# Nanobody replacements at the interface with FlgN

The target is the FlgN protein from Lachnospiraceae.

Target sequence: MDHYTEFISLIHDFIDLFRSLTTVEQQKLDAAVANDLSILEDCMKKEQAFVLRLRGLEQQRDTLQRKLKMKDLKFREILSRVPDEVKEELTPLFQELSEKVRIFQSINASAQDAISVNLHKIQSVLNSGQPDAGVYSASGTNKPDETHFTNRFV

Starting nanobody, numbered sequentially along the chain: EVQLVESGGGLVQPGGSLRLSCAASGFTISFAAMAWFRQAPGKEREGVSGIETFDGTTYYADSVKGRFTISSDNAKNTVYLQMNSLRPEDTAVYYCARVRRIDDGIISPSDASYWGKGTLVTVSS

The predicted pose of the binder on its target:
């Protein structure tokens, strides 16, 4: 059972990581909206450090799953293969982890959108000596109709 | 800036194989669901395959099940599509995309946040 205890502890580590990532990602979104490039850069550096931790936890997960003879199994498959006592403990943890990941992903997507808008504003400022509106207003706005590039989505 | 760069397309005979790659930058694919779409001439863009990169869950359109395999290498920030037993009807421009979600295995273009520029796959004798 030592390896199952280690695996449960690892799932807690993932939950803690995504909780911390979500906090940083919210700060990153706020900085991007506020056009605060100093705070944005700091958030991106923190995010990179958490990415390295995530890769380390993923490597630990691969090692533990191999030791448990569960190599490459997905969460639902793991639940079908572990003892009932372990399954009872892991089920709410996998649910919590999945929720934390979804919340983080939503905020991350919003932050990426805000950064994309700010990149256009930064480029506009850099081109102030040449106010060629064609950089972002050849179509009249900084928000060109990107949906017209693609056919109707189904 | 988010960028998705597809590669690996080309001309191949029916029954042949190709492996497409999608290199992502400006975000970490571990944070996202990723998908391949395709658009044949005169057709609407359709979902082909998707992956939840965090837990490795994969999804396939019925037309490609058993022939195509999606995978990711999170350390390289890259998604792959292995296409085997190719048919003329697989001829299309293939796009990599970041998607907000994959609802019950449904891979919809309306869920895509960012698109690559595409890579052409032609299956012809």
């Amino acid at each position: 059972m030592d390896h199952y205890t280690e695996f449960i502890s690892l799932i807690h580590d993932f939950i803690d990581l995504f909780r911390s990532l979500t906090t940083v990602e919210q700060q990153k979104l706020d900085a991007a909206v506020a056009n605060d490039l100093s705070i944005l850069e700091d958030c991106m550096k923190k995010e990179q450090a958490f990415v390295l931790r995530l890769r380390g936890l993923e490597q630990q997960r691969d090692t533990l799953q191999r030791k448990l003879k569960m190599k490459d199994l997905k969460f639902r498959e793991i639940l079908s293969r572990v003892p009932d006592e372990v399954k009872e403990e892991l089920t709410p943890l996998f649910q919590e982890l999945s929720e934390k990941v979804r919340i983080f992903q939503s905020i991350n997507a919003s932050a990426q959108d805000a950064i994309s808008v700010n990149l256009h504003k930064i480029q506009s400022v850099l081109n102030s000596g040449q106010p060629d509106a064609g950089v972002y207003s050849a179509s009249g706005t900084n928000k060109p109709d990107e949906t017209h590039f693609t056919n109707r989505f189904v | 800036e988010v960028q998705l760069v597809e590669s690996g397309g080309g001309l191949v005979q029916p029954g042949g194989s190709l492996r497409l790659s999608c290199a992502a930058s400006g975000f970490t694919i571990s944070f996202a669901a990723m998908a391949w779409f395709r658009q044949a001439p005169g057709k609407e863009r359709e979902g082909v395959s998707g992956i939840e990169t965090f837990d490795g869950t994969t999804y396939y359109a019925d037309s490609v099940k058993g022939r195509f395999t999606i995978s990711s290498d999170n350390a390289k920030n890259t998604v792959y599509l292995q296409m085997n037993s190719l048919r003329p009807e697989d001829t299309a421009v293939y796009y990599c995309a970041r998607v907000r979600r994959i609802d019950d295995g449904i891979i919809s273009p309306s869920d895509a946040s960012y698109w690559g520029k595409g890579t052409l796959v032609t299956v012809s004798s």

All structures and binding effects here are computed predictions, and experiments could show otherwise.

## Round 1: F54→N + T57→D

The binder bearing F54→N + T57→D is predicted to underperform the reference, meaning the best design so far, here the starting nanobody. In CDR2, binder F54 rests against target F14, F18, F75, L97 and V101, and its backbone hydrogen-bonds to target R61. Binder T57 only grazes target R76. The variant has no reliable pose. A small polar amide probably suits this hydrophobic patch poorly, although the two replacements are not separated.

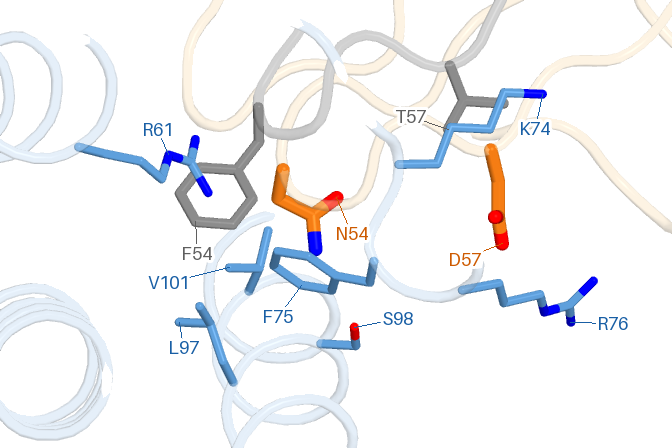
F54→N + T57→D near target R61, F75, R76, L97 and V101, with old side chains in gray, new ones in orange and target residues in blue. Dashes in these pictures mark polar contacts in a single prediction; a bond that most other predictions lack is treated as absent in the text.

## Round 2: A33→I

With A33→I, predicted affinity stays about level with the reference. This CDR1 residue brushes target Q105 both before and after the change. The pose shifts, and the backbone of binder G56 gains a hydrogen bond to target K74. The extra bulk appears tolerated but brings no advantage, so alanine stays.

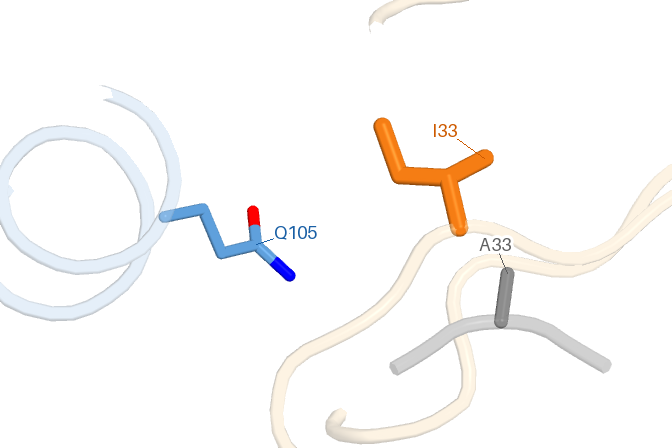
A33→I beside target Q105.

## Round 3: T28→L + F54→R

Compared with the reference, the T28→L + F54→R variant is predicted to bind far worse. Binder T28 has only marginal contact with target V51, whereas F54 occupies the hydrophobic patch. The variant cannot be placed with confidence. Putting a charge among nonpolar side chains is the likelier cause, though L28 may contribute.

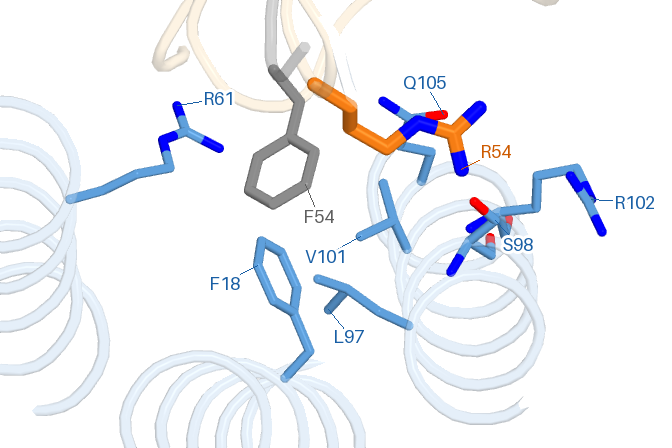
F54→R, with the variant laid onto the earlier pose, among target F18, R61, L97 and V101.

## Round 4: T28→S + S110→I

Carrying T28→S + S110→I, the binder is expected to attach less firmly than the reference. Binder T28, which skims target V51, loses a methyl group, while S110 in CDR3 has no stable target contact to lose. No dependable pose emerges, and these sparse contacts do not explain the decline.

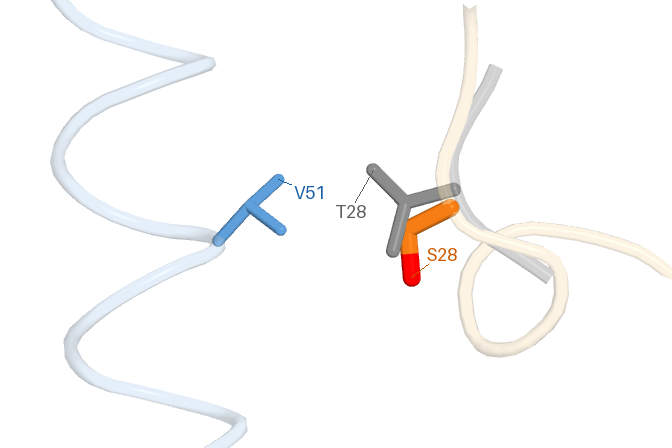
T28→S beside target V51.

## Round 5: F27→W

The binder bearing F27→W is predicted to perform much like the reference. Neither ring holds a steady target contact, but the pose shifts. Binder F31 trades target L21 and V51 for F18, which binder F54 releases, and binder E52 and D55 gain hydrogen bonds to target Q105 and S98, respectively. Gains and losses may cancel, and the replacement is not kept.

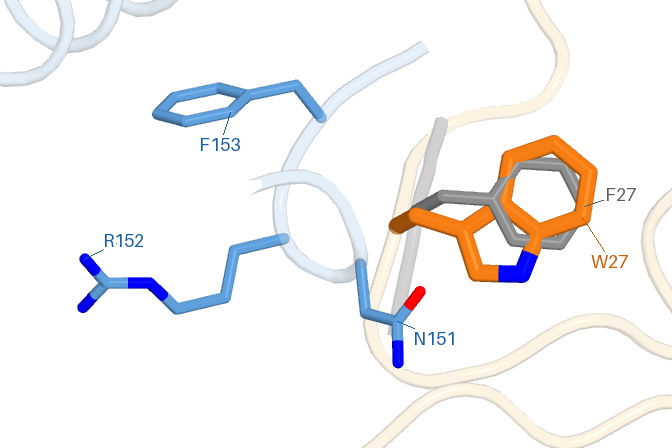
F27→W, with the old binder laid onto the new pose, near target N151, R152 and F153.

## Round 6: S30→R + F31→W

With S30→R + F31→W, predicted affinity falls below that of the reference. Binder F31 lies against target L21, E47, V51 and F104, with a backbone hydrogen bond to target Q105. Binder S30 lightly touches target L54, E58 and Q105. The variant's pose is uncertain. Two larger side chains may crowd this part of CDR1, but neither can be blamed alone.

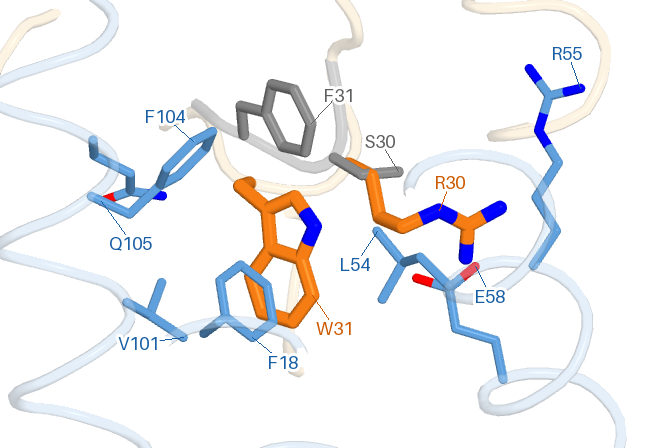
S30→R + F31→W, with the variant laid onto the earlier pose, near target F18, L54, E58, F104 and Q105.

## Round 7: S30→L + R98→N

Set against the reference, the S30→L + R98→N variant has worse modelled binding. In CDR3, binder R98 hydrogen-bonds to target N108, which the shorter asparagine may not reach. Leucine also enlarges binder position 30, as arginine does in round 6. Without a trustworthy pose, either explanation remains possible.

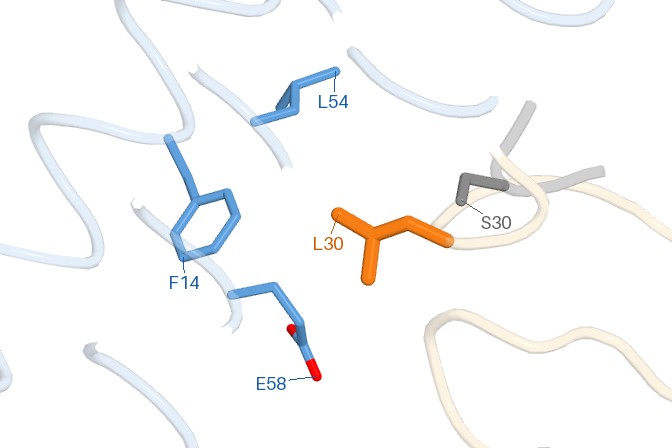
S30→L near target F14, L54 and E58.

## Round 8: R98→K + S108→A

Carrying R98→K + S108→A, the binder is expected to attach about as firmly as the reference. Its pose is different, however. In place of the arginine's bond to target N108, binder K98 leans on target V154 and hydrogen-bonds to its backbone. Binder position 108 has no lasting contact in either form. The tie therefore does not show that lysine can do the same job as arginine, and the starting design remains the reference.

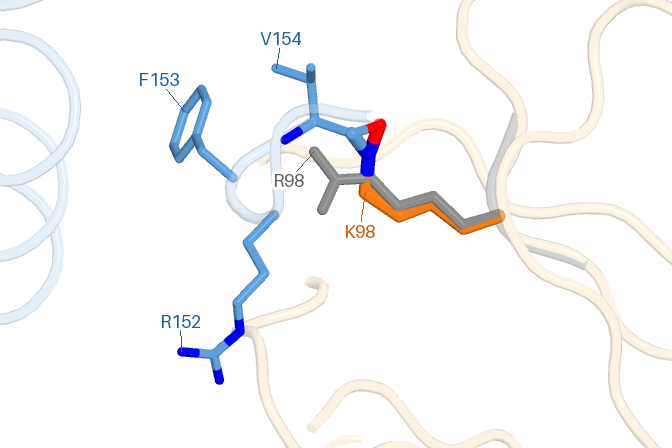
R98→K, with the old binder laid onto the new pose, near target R152, F153 and V154.

## Round 9: T57→D + P109→E

The binder bearing T57→D + P109→E is predicted to outperform the reference and takes its place. The pose shifts, and binder D57 grazes target K74 as well as R76. Binder position 109 still has no steady partner. An acid near two basic residues could be electrostatically favorable, but its effect is not isolated. The presence of D57 in an improved design also points to F54→N as the liability in round 1.

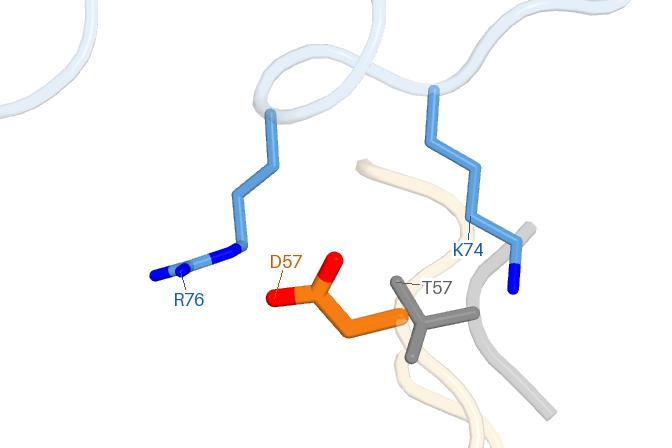
T57→D beside target K74 and R76.

## Round 10: A33→V + E52→D

With A33→V + E52→D, predicted affinity drops far below that of the reference. Binder V33 brushes target Q105 as alanine does, while D52 turns a faint contact with that residue into a hydrogen bond. Binder D57 gains a salt bridge to target K74, but binder F54 and D55 both lose their packing against target F75. The new polar contacts may fail to compensate for that loss.

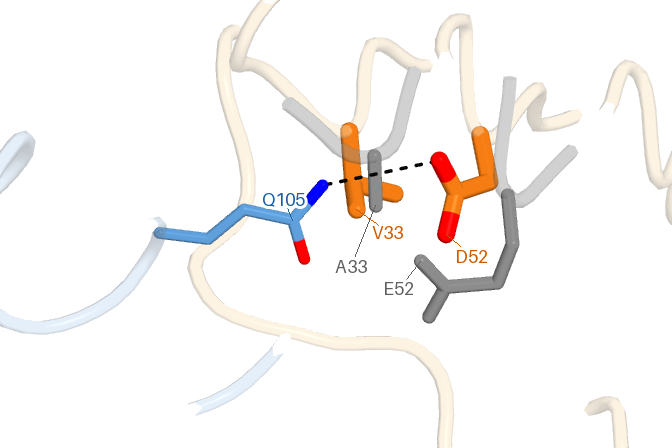
A33→V + E52→D around target Q105.

## Round 11: S113→I

Compared with the reference, the S113→I variant is computed to bind worse. Binder S113 has no steady target contact, whereas isoleucine settles against target A109. Elsewhere, the backbone of binder E1 gains a hydrogen bond to target T150, and binder F31 exchanges target L21 and E47 for F18 and L54. These changes offer no clear reason for the decline, and serine stays.

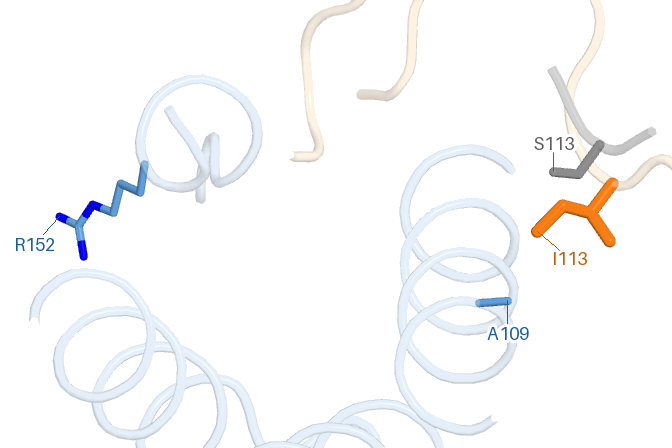
S113→I near target A109 and R152.

## Round 12: T53→I + D55→Q

Carrying T53→I + D55→Q, the binder is expected to attach more firmly, and it becomes the reference. Binder position 53 has no stable target contact either way. Binder D55 lies against target F75, whereas the longer, neutral Q55 meets target S98 and V101 in a shifted pose. Binder E52 gains a salt bridge to target R102, and binder F31 moves from target L21, E47 and V51 to F18 and L54. The gain may reflect a better overall fit of CDR2, since a similar move of F31 accompanies a loss in round 11.

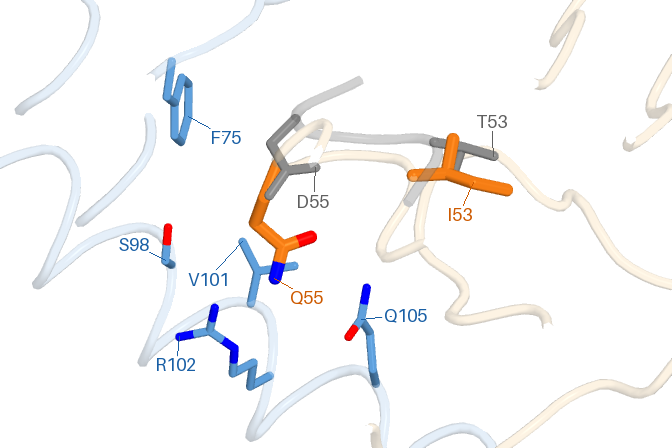
T53→I + D55→Q near target F75, S98, V101, R102 and Q105.

## Round 13: A33→N + Y59→F

The binder bearing A33→N + Y59→F is predicted to underperform the reference by a wide margin. Binder N33 forms a hydrogen bond to target Q105, which alanine merely brushes. Binder F59 loses the tyrosine's slight contact with target R102, and binder R98 no longer rests on target A109. As in round 10, a new bond to target Q105 accompanies a large loss. It may not repay the cost of burying a polar group, though the missing tyrosine hydroxyl could also matter.

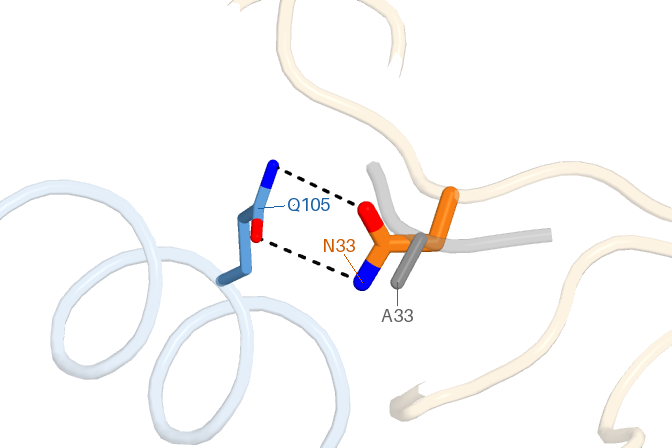
A33→N beside target Q105.

## Round 14: S30→A + Y114→F

With S30→A + Y114→F, predicted affinity improves over the reference, and both replacements are carried forward. Binder Y114 hydrogen-bonds to target D113, whereas F114, lacking the hydroxyl, packs against target Q112 and D113. Binder F27 also comes to rest on target Q112. Binder position 30 has no steady contact before or after. Closer aromatic packing along the target helix is a plausible cause, although alanine may contribute indirectly.

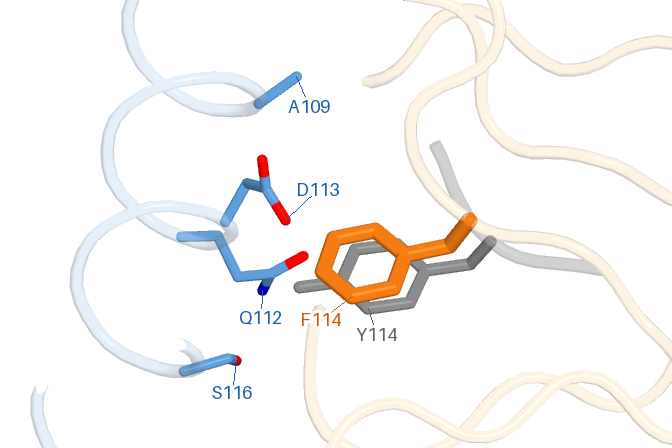
Y114→F near target A109, Q112, D113 and S116.

## Round 15: D57→Y

Set against the reference, the D57→Y variant has better modelled binding and is adopted. Binder D57 by now forms a salt bridge with target R102, which tyrosine gives up to lie against target F75 and R76. Binder Q55 gains a backbone-to-backbone hydrogen bond with target F75 and a hydrogen bond to target S98. Target Q105 loses its bonds to binder Q55 and the F31 backbone but gains one to the backbone of binder A33. This single replacement suggests that aromatic packing, with the accompanying adjustments, is worth more here than the charge pair.

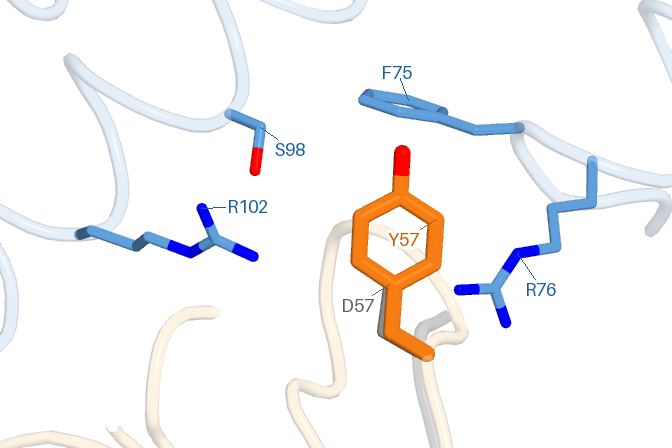
D57→Y near target F75, R76, S98 and R102.

## Round 16: Q55→R + S113→I

Carrying Q55→R + S113→I, the binder is expected to attach far less firmly than the reference. Binder Q55 both packs against and hydrogen-bonds to target F75 and S98, while binder S113 only skims target A109 and D113. The variant yields no reliable pose. Arginine may be too large for the glutamine's site or be repelled by target R102, but S113→I is already unfavorable alone in round 11 and may share the blame.

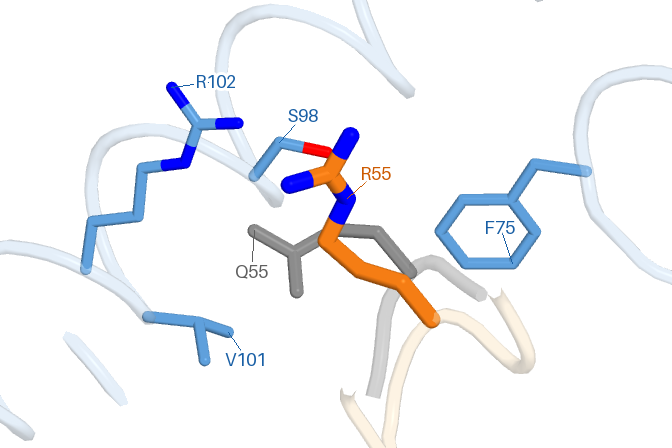
Q55→R near target F75, S98, V101 and R102.

## Final design: S30→A + T53→I + D55→Q + T57→Y + P109→E + Y114→F

The best design comes from round 15 and builds on rounds 9, 12 and 14. It is predicted to bind far better than the starting nanobody, and its interface is modelled with confidence.

Final sequence: EVQLVESGGGLVQPGGSLRLSCAASGFTIAFAAMAWFRQAPGKEREGVSGIEIFQGYTYYADSVKGRFTISSDNAKNTVYLQMNSLRPEDTAVYYCARVRRIDDGIISESDASFWGKGTLVTVSS

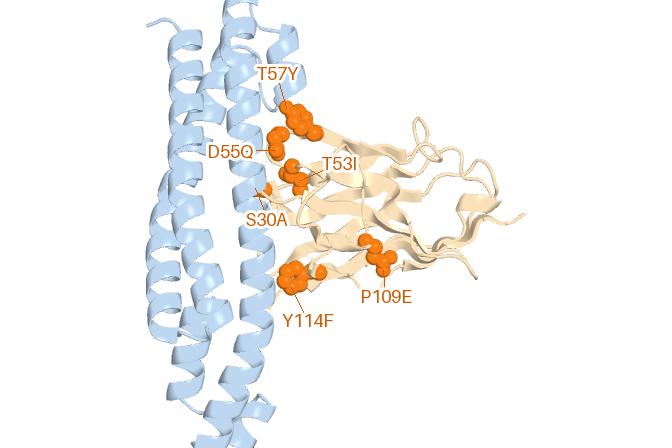
The whole final complex, with the target in pale blue, the binder in pale orange and side chains that differ from the start as orange spheres.

## What FlgN wants from a binder

The predictions favor aromatic side chains against the target's helices. Binder F54 covers target F14, F18, F75, L97 and V101, and binder F31 meets target F18, L54 and F104. Binder Y57 extends this packing to target F75 and R76, while binder F27 and F114 lie against target Q112.

Around these rings, the favored design places polar residues. Binder Q55 offers a neutral side chain to target F75 and S98, and binder E52 pairs with target R102. In CDR3, R98 hydrogen-bonds to target Q105, N108 and Q112, R100 engages target S110 and D113, and R101 bonds to target S106, although the last two arginines are not varied. Target Q105 also bonds to the backbones of binder A33, V99 and R100.

The predictions disfavor isoleucine at binder position 113. With less certainty, because the evidence comes from paired replacements, they also disfavor polar or charged residues at binder position 54, added bulk at 30 and 31, arginine at 55, asparagine at 33 or 98, and a shorter acid at 52. Overall, they favor preserving and extending packing, particularly around target F75, over adding an isolated hydrogen bond or salt bridge.